# Designing a minibinder against YfiR

The target is a YfiR family protein from Ideonella, possibly a single domain of it. The binding site spans helices, strands and an adjoining loop.

Target sequence: MSRLRILLTLAWLAWAPCPASAAPPAPVNEWSLKAAIAYNLLLFTQWPDEERWAPGAPLVWCVDPASPWWSALQGLQERPVRQARVAMRALSRPADTAACQVIQLDAGLRQASRQGAQLLIAEGREASAPWAVRLAVQGERVVFDIDLAGLRAGGLQISSKALRLAREVRE

Starting 69-residue binder: SRLREVARRVKEALERGEATPELLEEFADALKEDGFPVSAEFLEQLSDEALRSFAEQFEVFYDDYGDDQ

Predicted complex (target, then binder):
């Protein structure tokens, strides 16, 4: 009665699935919010001579396919930014970024530098590249910092509304 | 846009302490329709400060869609 029941009880425990605890934020949810904030920052950024772009002109967003940003940003393909449309472009080498309007500074592109009117987006505390916008996660918040010197160096302008929403703004 | 309108309603509800799970499901649905899938459960587990921050961001980012510079 005693030893056989103990063994059956242990077998039941070994087969029980772990109950799901109260759900922490899933990585997919956080990446969706980061992608949304990145896209919103494009909406608030103006490129020089943008008013002369043809309707439907590509706004080329360059991302290394080895970066988790690649899959996170795929839903933005063809998304409007004023008269332009987002065109996601897979690149791995900084030397190939001349045609980009936006460069995601990650994976092979981490060391890319501005080659013109380009928005350089970094992430995290370890971002050492010459970024204009840096995304970060602070607790459960997606926050961003803005480097105005970096924006001005590319001839980019950003809405004062984005400046008010930024965690930090550097001169 | 629908996302802007729902985000405004979320922000206003948080100011009154009246944000409901049903409203946060609307916010999650609006985000998903815009291509940014998040679960309502994720939004419900955010602090009020974090949730207000997200709602304000989407309200502000989309506020000027027809009035922009």
């Amino acid at each position: 009665m005693s030893r056989l029941r103990i063994l059956l009880t242990l077998a039941w425990l070994a087969w029980a699935p772990c109950p799901a605890s109260a759900a922490p934020p899933a990585p997919v949810n956080e990446w969706s919010l980061k992608a949304a904030i990145a896209y919103n920052l494009l909406l608030f950024t103006q490129w020089p001579d943008e008013e002369r772009w043809a309707p439907g002109a590509p706004l080329v967003w360059c991302v290394d396919p080895a970066s988790p940003w690649w899959s996170a940003l795929q839903g933005l393909q063809e998304r409007p930014v004023r008269q332009a449309r987002v065109a996601m472009r897979a690149l791995s080498r900084p030397a190939d970024t001349a045609a980009c309007q936006v460069i995601q500074l990650d994976a092979g592109l981490r060391q890319a530098s501005r080659q013109g009117a380009q928005l350089l987006i970094a992430e995290g505390r370890e971002a050492s590249a010459p970024w204009a916008v840096r995304l970060a996660v602070q607790g459960e918040r997606v926050v961003f910092d803005i480097d105005l010197a970096g924006l001005r160096a590319g001839g980019l302008q950003i809405s004062s509304k984005a400046l008010r929403l930024a965690r930090e703004v550097r001169e | 846009s629908r996302l802007r309108e729902v985000a405004r309603r979320v922000k206003e509800a948080l100011e009154r302490g009246e944000a409901t799970p049903e409203l946060l499901e609307e916010f999650a649905d609006a985000l998903k329709e815009d291509g940014f899938p998040v679960s309502a459960e994720f939004l419900e587990q955010l602090s009020d400060e974090a949730l207000r921050s997200f709602a304000e961001q989407f309200e502000v980012f989309y506020d000027d869609y027809g009035d922009d510079q």

Nothing here rests on measurement: every structure and binding effect is predicted. Each round mutates the parent sequence, the best binder so far.

## The central loop and surrounding helices

Problem 1. Binder L31, in helix 2, makes no steady target contact. Is L31->M predicted to strengthen or weaken binding?

Solution. Neither; predicted binding stays about the same. Methionine only grazes target L33, probably too lightly to matter. The parent stays.

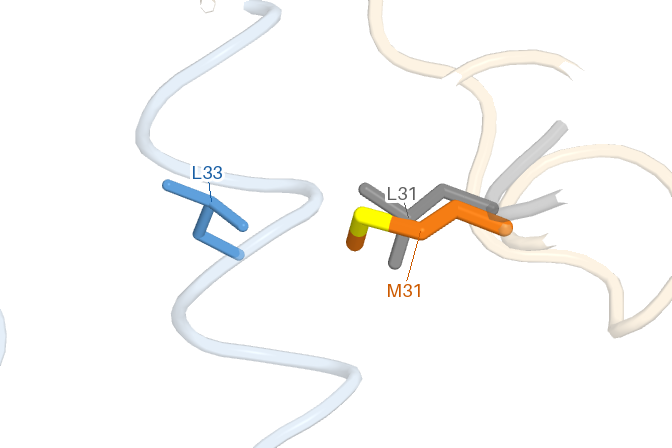
L31->M beside target L33, with the old side chain gray, the new one orange and target residues blue. Each close-up shows one of several predicted models, with close polar atoms joined by dashes; the description keeps to bonds found in a majority of the models.

Problem 2. Binder loop residue V38 rests against target N29 and L33. What is the expected outcome of V38->L?

Solution. Binding is likely greatly impaired, and no reliable bound arrangement emerges. The longer leucine may not fit where valine does. The parent stays.

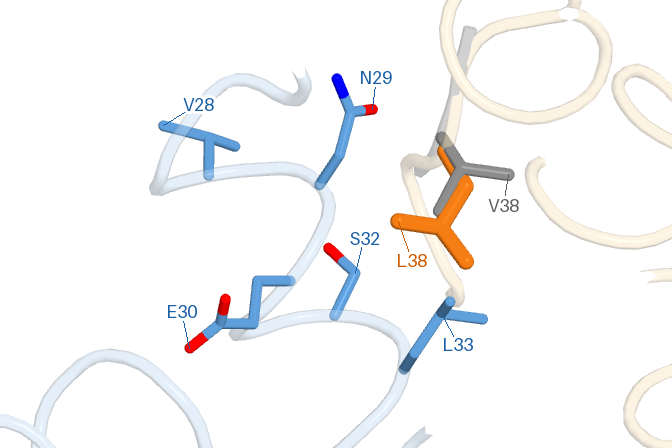
V38->L on the parent's pose, near target N29, S32 and L33.

Problem 3. Binder loop residue S39 hydrogen-bonds through its backbone to target N29. Is predicted binding diminished by S39->Q?

Solution. No, it is about level. Glutamine keeps the bond, which needs no particular side chain, and reaches target A23 and P24 without evident benefit. The parent stays.

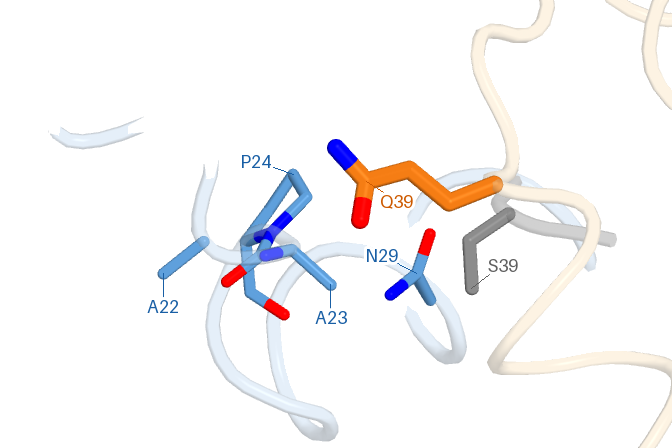
S39->Q with target A23, P24 and N29.

Problem 4. Binder Q45 in helix 3 has no steady contact, and E56 in helix 4 skims target L165. Would Q45->H + E56->L tighten or loosen the modelled grip?

Solution. Neither, likely. Histidine brushes target E140 and leucine settles against target L165, while binder F36 loses target A35. These small changes may cancel. Neither mutation is kept.

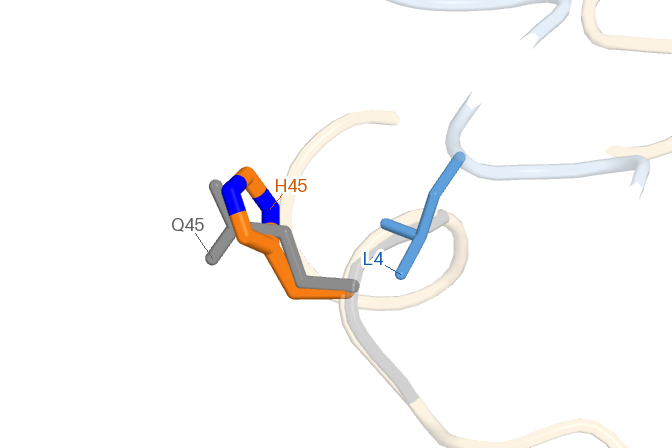
Q45->H near target L4, with the parent laid onto the new pose.

Problem 5. Binder S39 bonds to target N29, and Y62 in helix 4 lightly touches target Y39 and N40. Is S39->L + Y62->W a tighter or looser predicted binder?

Solution. Far looser, with no dependable placement. Either a greasy loop residue or a bulkier ring could be responsible. The parent stays.

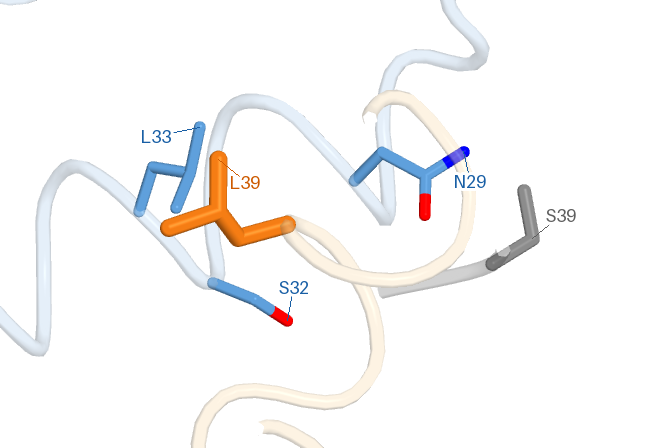
S39->L on the parent's pose, near target N29, S32 and L33.

Problem 6. Binder Q45 has no regular partner on the target. Is Q45->I predicted to strengthen or weaken binding?

Solution. It is predicted to weaken it greatly, leaving the pose uncertain. Contacts do not explain this. Since histidine was tolerated in round 4, isoleucine's branching near the backbone may disturb helix 3. The parent stays.

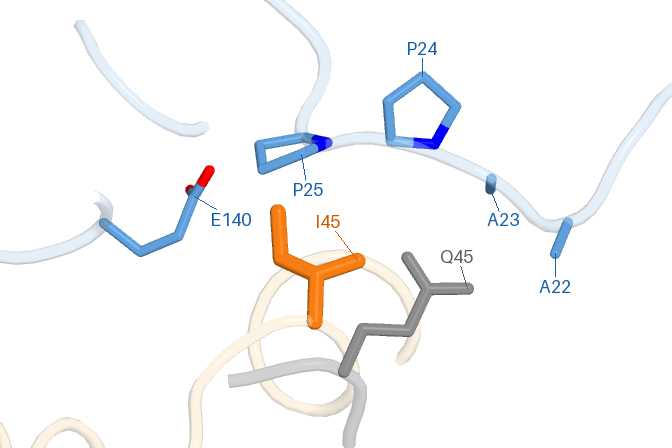
Q45->I on the parent's pose, near target A23, P24 and E140.

## The aromatic side chains

Problem 7. Binder F61, in helix 4, nestles among target N40, L41, F44, F144 and L165. What is the expected outcome of F61->Y?

Solution. Binding is likely severely impaired, with no convincing complex. This largely hydrophobic pocket probably has neither room nor a partner for the added hydroxyl. The parent stays.

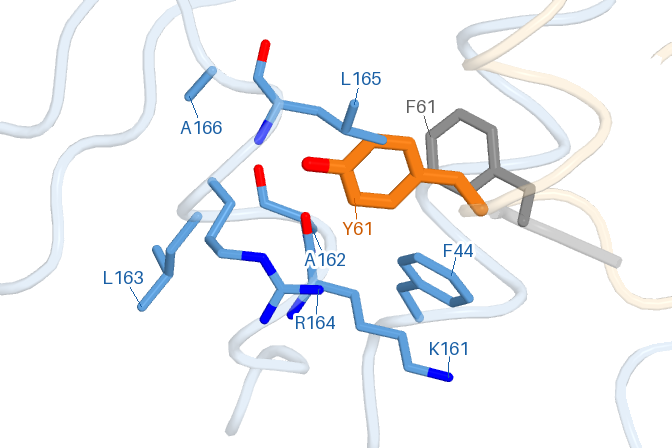
F61->Y on the parent's pose, near target F44, K161 and L165.

Problem 8. Binder Y65, in the tail after helix 4, makes no lasting target contact. Is predicted binding diminished by Y65->E?

Solution. Yes, sharply, and the binder finds no settled position. The contacts offer no explanation, though extra charge in an already acidic tail may be unfavorable. The parent stays.

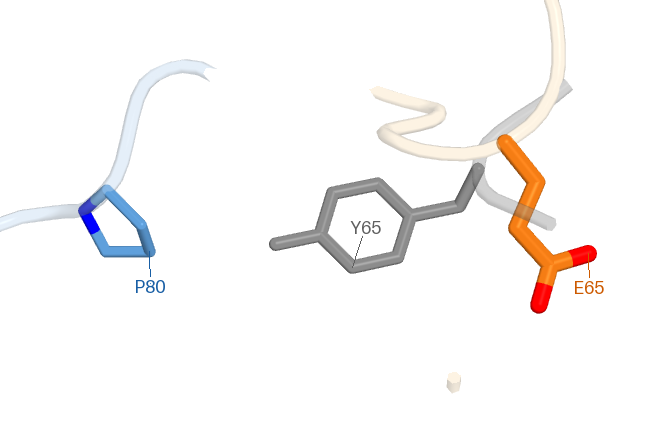
Y65->E on the parent's pose, near target P80.

Problem 9. Binder loop residue F36 lies against target A35, A36, Y39, L76 and R79, while binder F61 fills the pocket by target F44. Would F36->N + F61->E tighten or loosen the modelled grip?

Solution. It would loosen it greatly, leaving no trustworthy pose. Polar groups replace two rings that probably anchor the binder, though their separate costs are unknown. The parent stays.

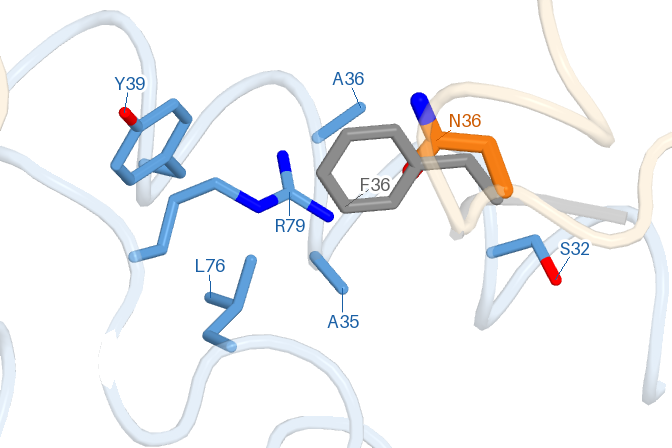
F36->N on the parent's pose, near target A35, A36, Y39, L76 and R79.

Problem 10. Binder F36 covers the patch around target Y39 and L76, beside R79. Is F36->D alone a tighter or looser predicted binder?

Solution. Far looser, again without a reliable pose. Aspartate could in principle pair with target R79, but this patch appears to need nonpolar bulk. The parent stays.

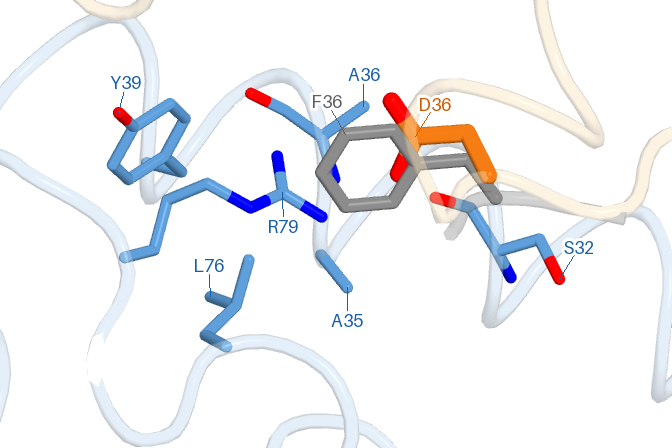
F36->D on the parent's pose, near target A35, A36, Y39, L76 and R79.

## Contacts with the target's polar residues

Problem 11. Binder D34, in helix 2, hydrogen-bonds through its backbone to target R79. Is D34->E predicted to strengthen or weaken binding?

Solution. It is predicted to strengthen it. Glutamate keeps that bond and adds a salt bridge to R79, probably thanks to its longer reach. Binder F54 and Y62 gain packing on target I37 and N40, respectively, while binder D64 lets go of target K161. This variant becomes the parent.

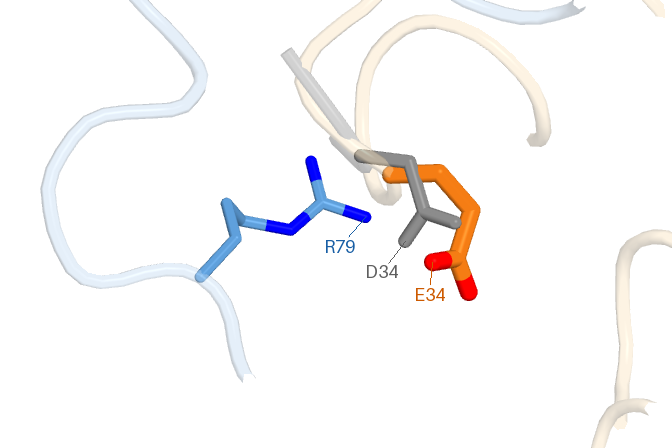
D34->E with target R79.

Problem 12. Binder L46, in the loop before helix 4, leans on target E140. What is the expected outcome of L46->H?

Solution. Binding is likely impaired. Histidine only grazes target L33 and E140. Despite gains elsewhere, binder A50 loses target E140, and binder S53 and F54 lose target R141, suggesting that leucine seats this stretch. The parent stays.

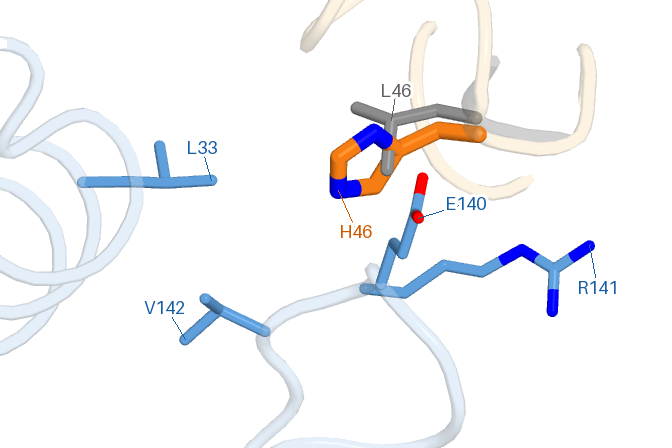
L46->H near target L33, E140, R141 and V142, with the parent laid onto the new pose.

Problem 13. Binder Y62 now packs against target N40 and hydrogen-bonds to it. Is predicted binding diminished by Y62->K?

Solution. Yes, greatly, with no credible docking. A flexible, charged lysine probably cannot replace tyrosine's flat ring and hydroxyl. The parent stays.

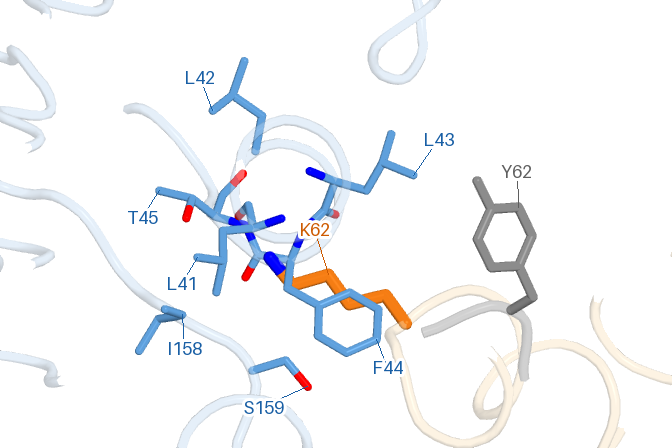
Y62->K on the parent's pose, near target L41, L43 and F44.

## Helix 4 and the nearby loop and helix

Problem 14. Binder F54, in helix 4, contacts target L33, I37, R141 and V142. Would F54->L tighten or loosen the modelled grip?

Solution. It would tighten it greatly, although leucine retains only target L33. Binder F61 gains target I37 but loses F144, and binder F58 loses target L33. These contacts do not explain the gain; perhaps the smaller side chain lets the helix sit more comfortably. This variant becomes the parent.

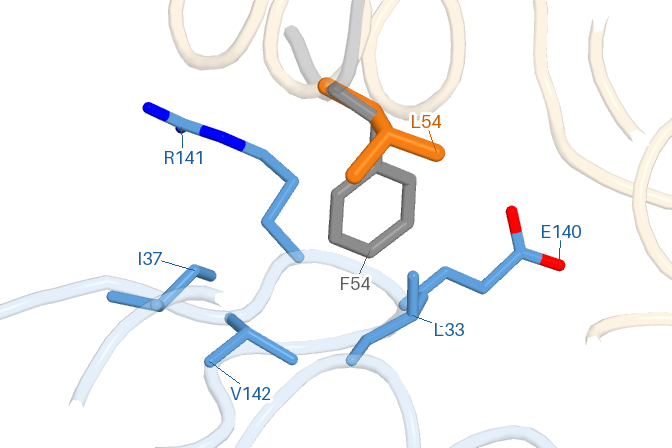
F54->L with target L33, I37, R141 and V142.

Problem 15. Binder loop residue P37 hydrogen-bonds through its backbone to target S32. Is P37->W a tighter or looser predicted binder?

Solution. Far looser, with no well-defined complex. Proline probably holds the loop in shape, and tryptophan both removes that restraint and adds bulk. The parent stays.

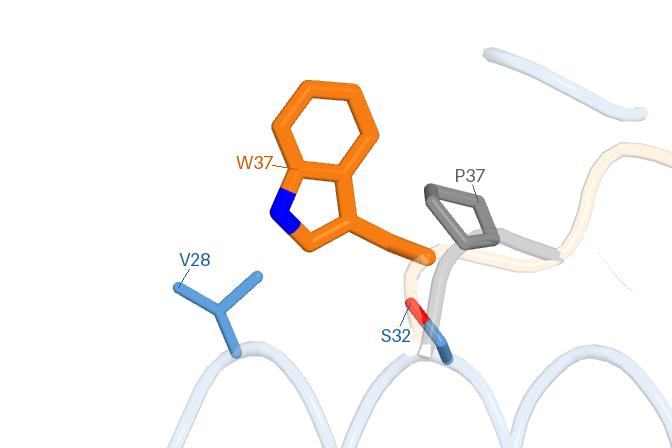
P37->W on the parent's pose, near target V28 and S32.

Problem 16. In helix 4, binder S53 touches target R141, and Q57 hydrogen-bonds to the backbone of target V142. Is S53->H + Q57->L predicted to strengthen or weaken binding?

Solution. It is predicted to strengthen it. Histidine keeps the R141 contact and takes over the V142 bond, leucine meets target I37 and L165, and binder F58 regains target L33. The pair seems to add hydrophobic packing while keeping the strand bonded, but neither mutation can be credited alone. This variant becomes the parent.

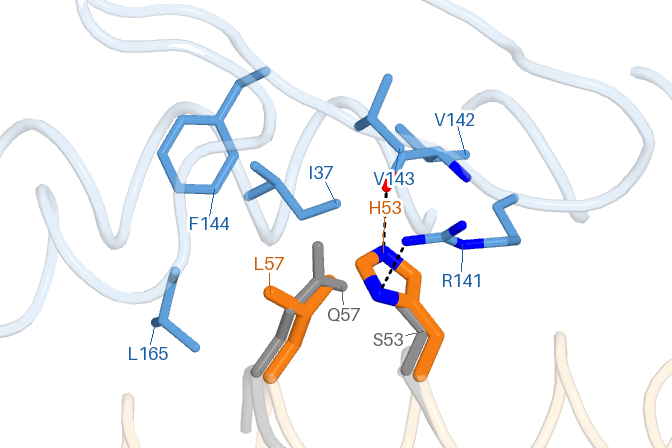
S53->H + Q57->L with target I37, R141, V142 and L165.

Problem 17. Binder F42, in helix 3, rests on target N29 and L33, while binder H53 engages target R141 and the V142 backbone. What is the expected outcome of F42->L + H53->Y?

Solution. Binding is likely impaired. Tyrosine preserves both of histidine's contacts, but leucine reaches only target N29. Lost cover over target L33 is a plausible cause, though the mutations are not tested separately. The parent stays.

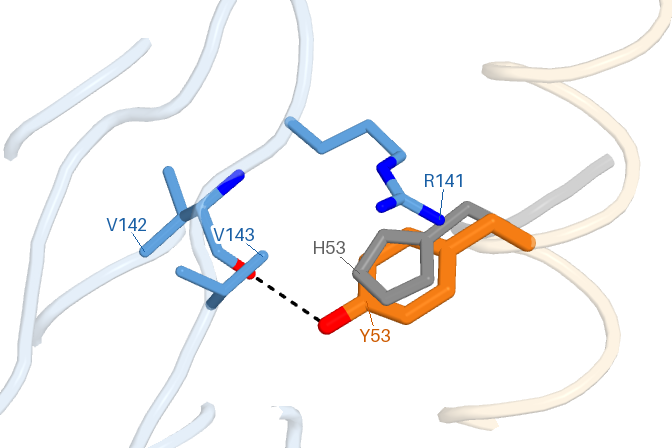
H53->Y with target R141, V142 and V143.

## The whole interface

The best design carries D34->E + S53->H + F54->L + Q57->L. It is predicted to bind far better than the start, with a confidently modelled interface.

Final sequence: SRLREVARRVKEALERGEATPELLEEFADALKEEGFPVSAEFLEQLSDEALRHLAELFEVFYDDYGDDQ

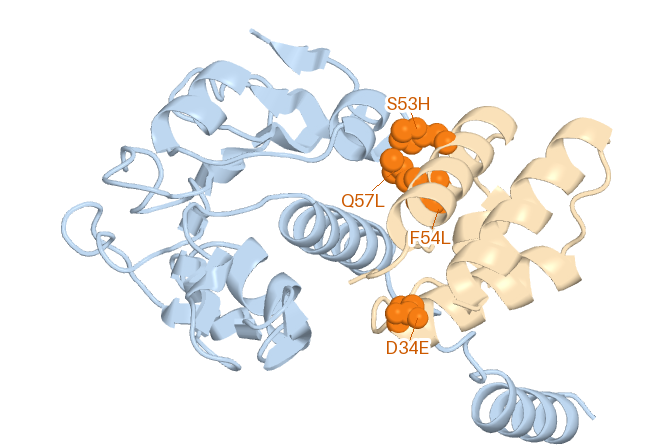
The final complex, with the target pale blue, the binder pale orange and the side chains that differ from the start as orange spheres.

The predictions favor phenylalanine at two binder positions: 36, on the patch around target Y39 and L76, and 61, among target I37, N40, F44 and L165. Between them, binder V38, F42, L54 and F58 cover target L33, and L57 joins target I37 and L165. Leucine is strongly preferred to phenylalanine at binder position 54.

Around this core, the models favor binder P37 and S39 bonding through their backbones to target S32 and N29, L46 against target E140, and H53, paired with L57, bonding to the backbone of target V142. Glutamate suits binder position 34 beside target R79, although only its backbone bond persists in the final model.

The predictions argue against polar replacements for binder F36 or F61, even tyrosine at 61, and against extra bulk at 37 or 38. They also disfavor isoleucine at 45, histidine at 46 and charged replacements for Y62 or Y65, so even a position with little steady target contact is not necessarily free to change.